# Minibinder variants against 4-carboxymuconolactone decarboxylase

The target is a bacterial 4-carboxymuconolactone decarboxylase.

Target sequence: MNDVLKMGYEVVNDMLGPEAVAGMKAAADSDEFGGEIGELAVQYAFGTLWSREGLGRRERSLVTLGILIALRATEELHYHFPIALKNGVTRKELEEVVYHASGYAGFPAAASARQIARQILDKAG

Starting binder sequence: SEEVRQEFIRFLSDPRKREAIDDVFIPGGLMFFFKMWSRHMDSGSPAAPKVTAVALAVMRRLRAELKLTPEQREALDELISIAERYLQ

All structures and binding effects are computed rather than measured, and may be mistaken.

## Trial 1: D23R and M36T

Predicted affinity for the D23R/M36T variant goes down. The mutations reverse a charge in binder helix 2 and shorten a hydrophobic side chain in helix 3. Neither design can be placed reliably on the target, so contacts offer no explanation. The starting binder remains the template, the best design so far.

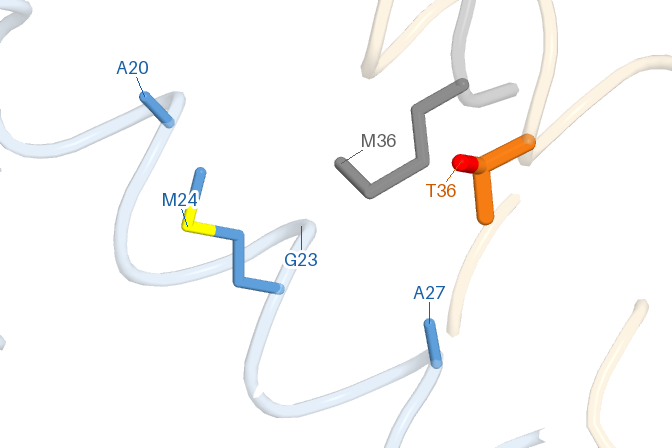
M36T near target A20, G23, M24 and A27, with the old side chain gray, the new one orange and target residues blue. In every panel, a dashed line is a polar contact in that particular model; the text counts only contacts that most of the models share.

## Trial 2: G29A

Set against the template, G29A is predicted to underperform it. Alanine adds a methyl group in binder helix 3 and restricts the backbone, but without a dependable model of either complex, the cause is unresolved. The mutation is dropped.

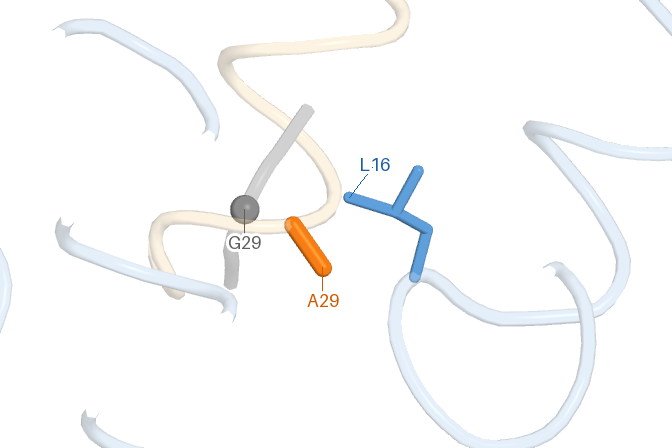
G29A beside target L16.

## Trial 3: S43Q

Adding S43Q to the binder is expected to make binding tighter. The complex can now be modelled with confidence, yet Q43, in binder helix 3, makes no persistent target contact that would account for the gain. This variant becomes the template.

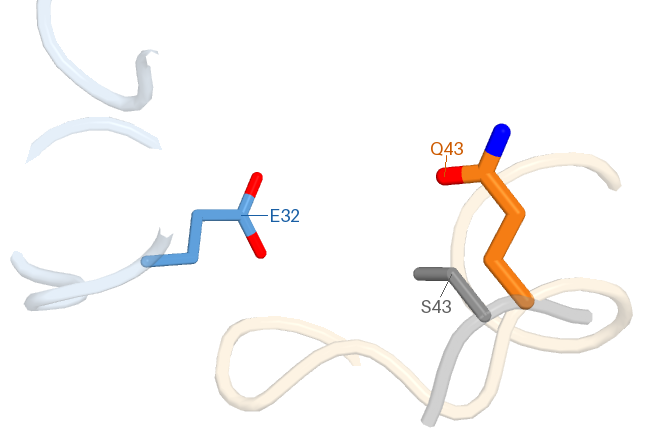
S43Q with target E32.

## Trial 4: K35R

In predicted binding, K35R makes the binder superior to the template. In binder helix 3, lysine forms a salt bridge with target E75 and rests against H78. Arginine preserves these interactions and also reaches target Y79. Its broad, flat guanidinium group may suit a site that combines an acid with aromatic rings. K35R is carried forward.

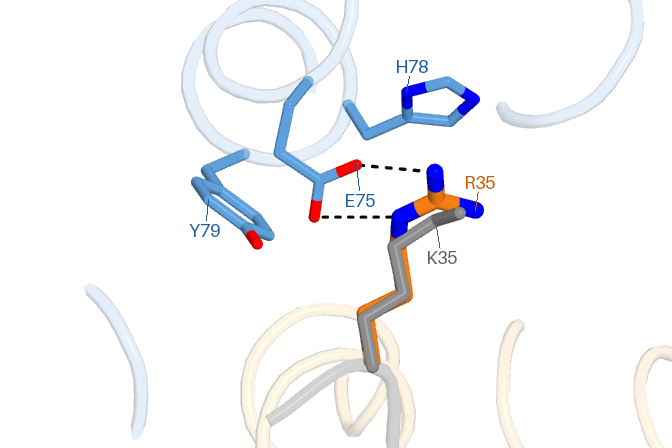
K35R with target E75, H78 and Y79.

## Trial 5: L30G

Predicted affinity for the L30G variant falls. Leucine in binder helix 3 lies against target E19, whereas glycine has no lasting contact. Binder R35 gains a hydrogen bond to target H78 and binder V51 meets target A26, but these apparently cannot offset the lost packing or glycine's tendency to loosen a helix. The template keeps L30.

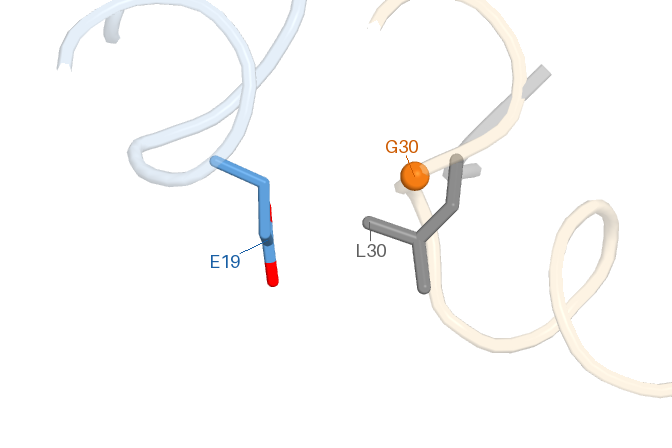
L30G beside target E19.

## Trial 6: F33L and V58T

The pair F33L and V58T is predicted to outperform the template. In binder helix 3, phenylalanine presses against target E19 and G23, which the smaller leucine only grazes. In helix 4, threonine retains valine's contact with target E19, while binder V51 gains contact with target A26. Less bulk at position 33 may let the helices settle better, although neither mutation can be credited alone. Both enter the template.

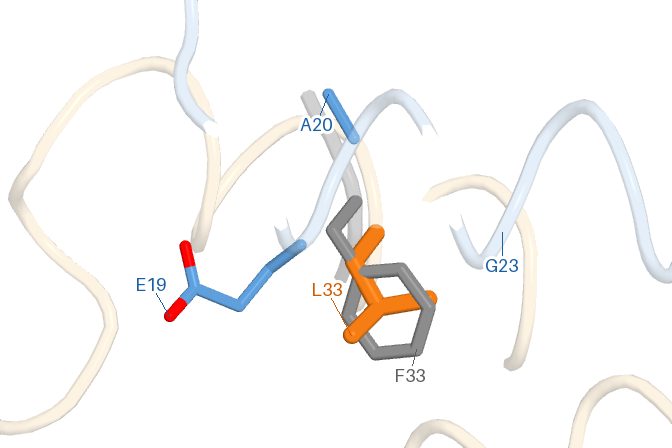
F33L with target E19, A20 and G23.

## Trial 7: D42I

Adding D42I is expected to leave binding about the same. Neither aspartate nor isoleucine at this position in binder helix 3 engages the target consistently, which probably explains the tolerance of such different chemistry. The template keeps D42.

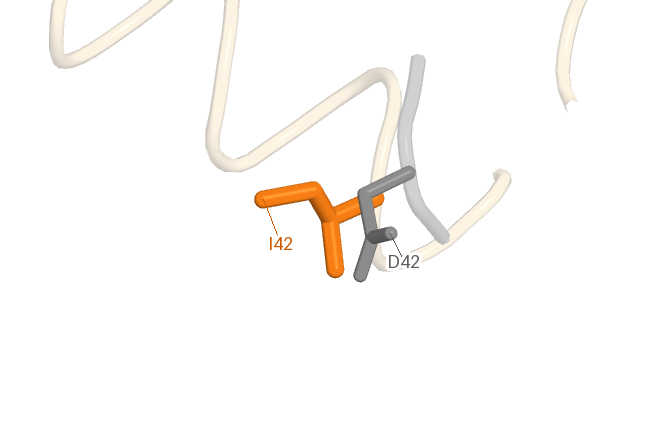
D42I, with no target residue near enough to be drawn.

## Trial 8: Q43S

In modelled binding, Q43S leaves the binder on par with the template. Neither side chain holds a target contact, although binder R39 now packs against target E75 and binder S45 hydrogen-bonds to target E32. The advantage of glutamine in trial 3 is thus not evident in this background, for reasons the contacts do not reveal. Q43 stays.

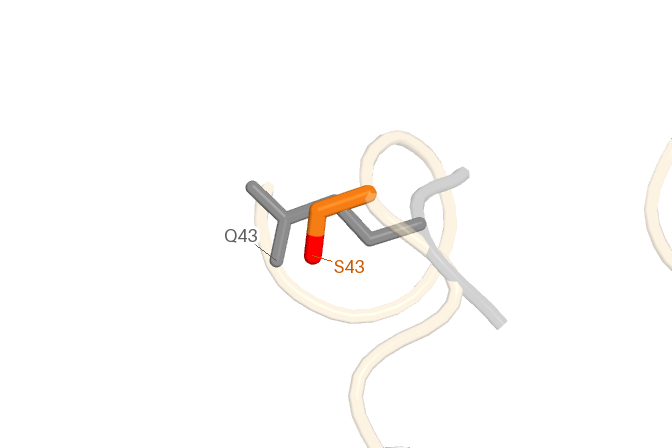
Q43S, with no target residue within drawing range.

## Trial 9: R61V

Predicted affinity for the R61V variant drops sharply. Arginine reaches from binder helix 4 to form a salt bridge with target E19. Short, uncharged valine cannot do so, and the variant has no reliable placement on the target. The charge pair plausibly anchors the helix, and R61 is retained.

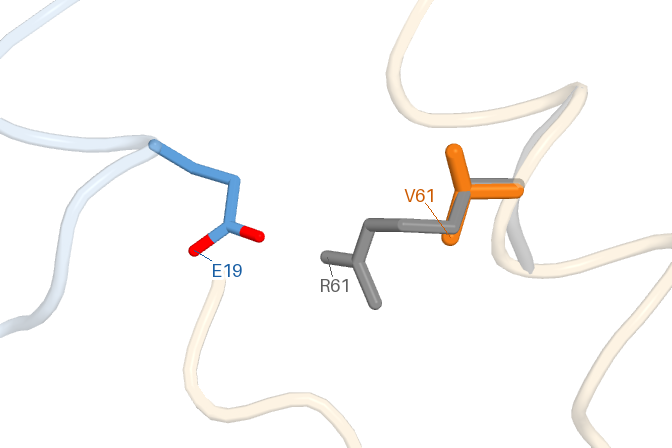
R61V beside target E19, with the variant superimposed on the template's pose.

## Trial 10: T58K

Compared with the template, T58K is predicted to fall far short. Lysine keeps threonine's packing against target E19 and adds a salt bridge to it. However, binder R61 loses its bridge to that glutamate, and the binder's own E19 loses its bridge to target K123. The new charge appears to compete with R61, so an attractive local interaction comes at a cost to the wider interface. T58 stays.

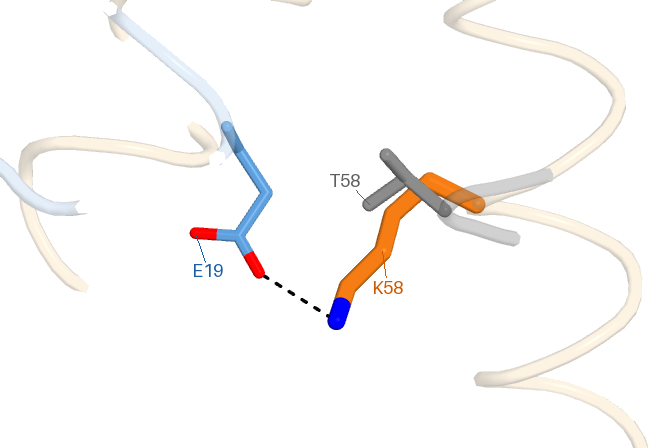
T58K beside target E19.

## Trial 11: L33Y

Adding L33Y is expected to make binding much weaker. Leucine only brushes target E19 and G23, whereas tyrosine packs against that glutamate. Elsewhere, binder K50 loses its salt bridge and packing with target D29, and binder V51 separates from target A26. The ring may prop helix 4 away from the target, consistent with the V51 contact appearing when F33 is replaced in trial 6. The template keeps L33.

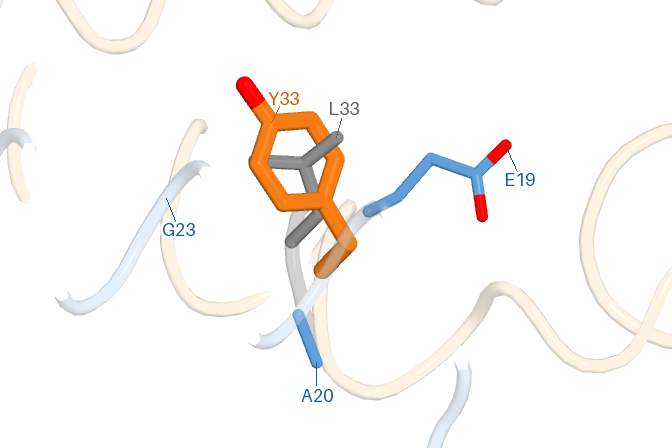
L33Y with target E19, A20 and G23.

## Trial 12: L33K and K50R

In predicted binding, L33K and K50R together make the binder far inferior to the template. K50, in binder helix 4, engages target loop residue D29 through packing, a salt bridge and a hydrogen bond to its backbone. The variant cannot be positioned with confidence. Arginine may fit that loop poorly, or a charge at position 33 may be unfavorable near target G23, but the effects cannot be separated. Neither mutation is kept.

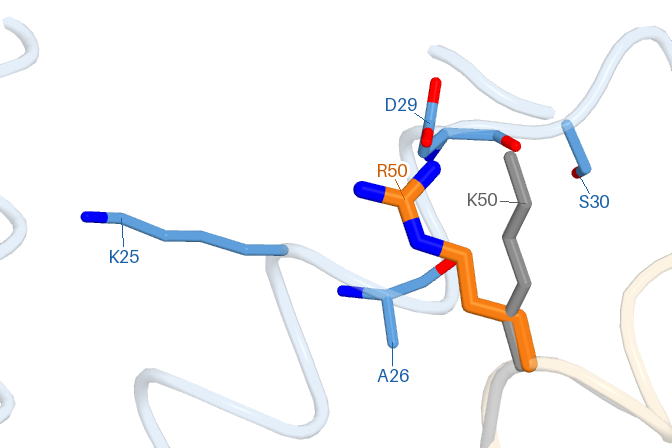
K50R near target K25, A26, D29 and S30, with the variant superimposed on the template's pose.

## Trial 13: D23L and R35T

Predicted affinity for the D23L/R35T variant goes down. In binder helix 2, leucine still touches target K123 but lacks aspartate's salt bridge. T35 contacts target E75 and Y79, giving up arginine's bridge to E75 and packing against H78. Binder D22 takes over the bridge to target K123 and binder R39 packs against target E75, while binder V51 leaves target A26. The neighbors seem to compensate only partly for the lost charges, and the template is unchanged.

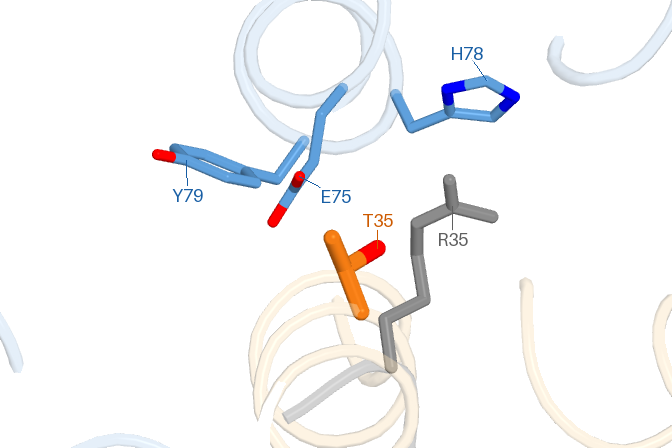
R35T with target E75, H78 and Y79.

## Trial 14: F32Y and T58F

The combination of F32Y and T58F is predicted to underperform the template. F32, in binder helix 3, sits against target A20, M24 and Y79, and tyrosine extends this to L16. F58 keeps contact with target E19 and adds A22. Binder M31 and L33 gain packing with target P82 and E19, respectively, and binder S45 hydrogen-bonds to target E32. These additions do not explain the decline, though a hydroxyl in a nonpolar site or crowding at position 58 could contribute. Both mutations are dropped.

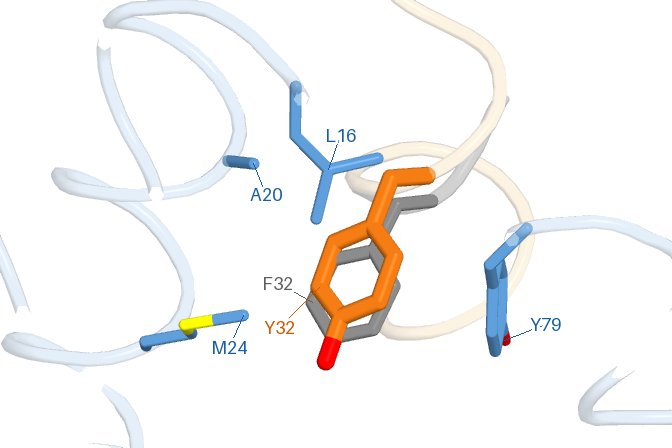
F32Y with target L16, A20, M24 and Y79.

## Trial 15: F32R and R61K

Adding F32R and R61K is expected to weaken binding greatly. No dependable complex emerges for this variant. Arginine at position 32 would bring charge to the largely hydrophobic patch of target A20, M24 and Y79, while lysine at 61 keeps its charge but has less reach toward target E19. Either or both could be responsible, and the template stands.

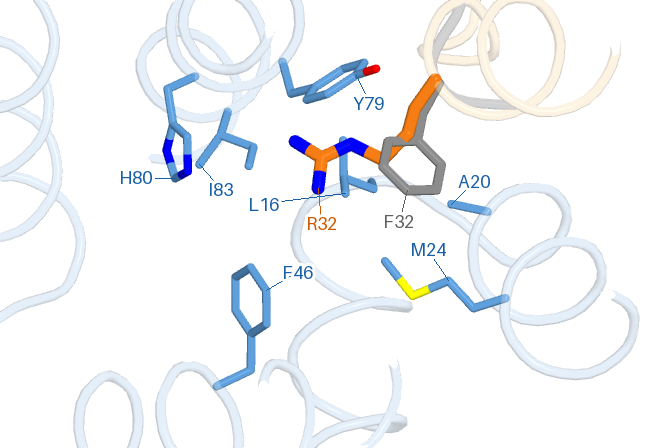
F32R near target L16, A20, M24 and Y79, with the variant superimposed on the template's pose.

## Trial 16: D23M and V54I

In modelled binding, D23M and V54I leave the binder far below the template. Methionine replaces the salt bridge to target K123 with packing, and binder D22 again picks up the bridge. In binder helix 4, isoleucine extends valine's contact with target A22 to G23, while binder V51 loses target A26. The extra bulk may lift the helix, but its effect cannot be distinguished from that of the lost charge. Neither mutation is kept.

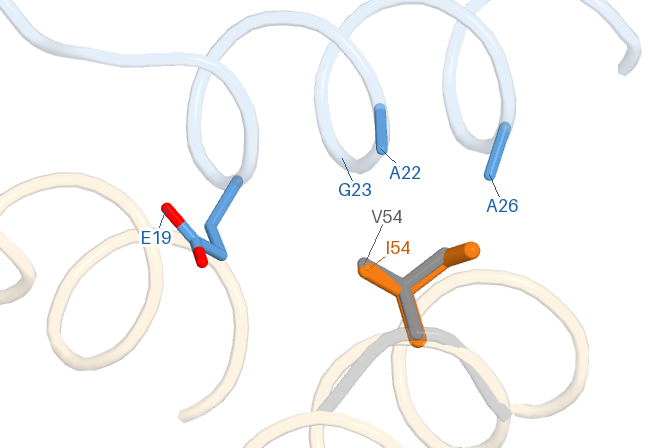
V54I with target E19, A22, G23 and A26.

## Trial 17: G29F

Relative to the template, G29F is predicted to perform far worse. Glycine forms a backbone-to-backbone hydrogen bond with target L16. Phenylalanine loses this bond and lies against target P82, while binder S45 gains a hydrogen bond to target E32. Since alanine is also unfavorable in trial 2, the close backbone approach may leave little room for any side chain. G29 is retained.

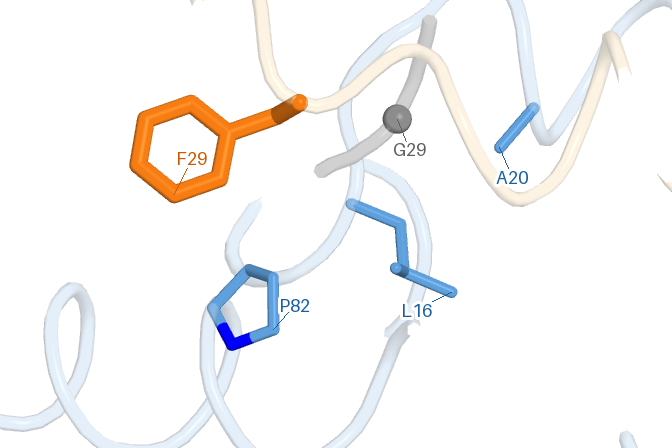
G29F with target L16, A20 and P82.

## Final design and target preferences

The best design is the trial 6 variant, which carries F33L, K35R, S43Q and V58T. It is predicted to bind far better than the starting binder, and its interface is modelled with confidence.

Final binder sequence: SEEVRQEFIRFLSDPRKREAIDDVFIPGGLMFLFRMWSRHMDQGSPAAPKVTAVALATMRRLRAELKLTPEQREALDELISIAERYLQ

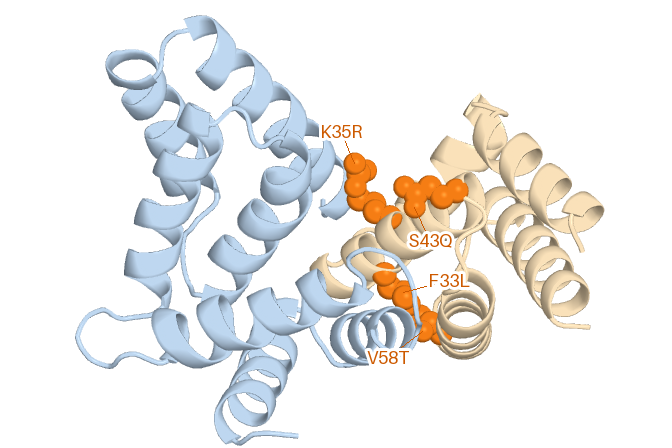
The final complex, with the target pale blue, the binder pale orange and side chains that differ from the start shown as orange spheres.

The predictions favor a hydrophobic center on binder helix 3. F32 covers target A20, M24 and Y79, binder M31 meets target H78 and I120, and binder M36 meets target G23 and M24. Binder L30 supplies packing against target E19, and glycine at 29 bonds to the backbone of target L16.

Around this center, the favored design matches the target's charges. Basic binder residues R35 and R39 pair with target E75, binder K50 with target D29, and binder R61 with target E19. Acidic binder residues E19 and D23 pair with target K123. Binder positions 42 and 43 tolerate the changes tried in the final background.

The predictions also favor modest, uncharged side chains facing the target helix from E19 to A27, as at binder L33, V51, V54 and T58, although several of these preferences rest on paired mutations or contacts alone. They disfavor a side chain at 29, an aromatic ring at 33, a competing positive charge at 58, and trading established salt bridges for packing.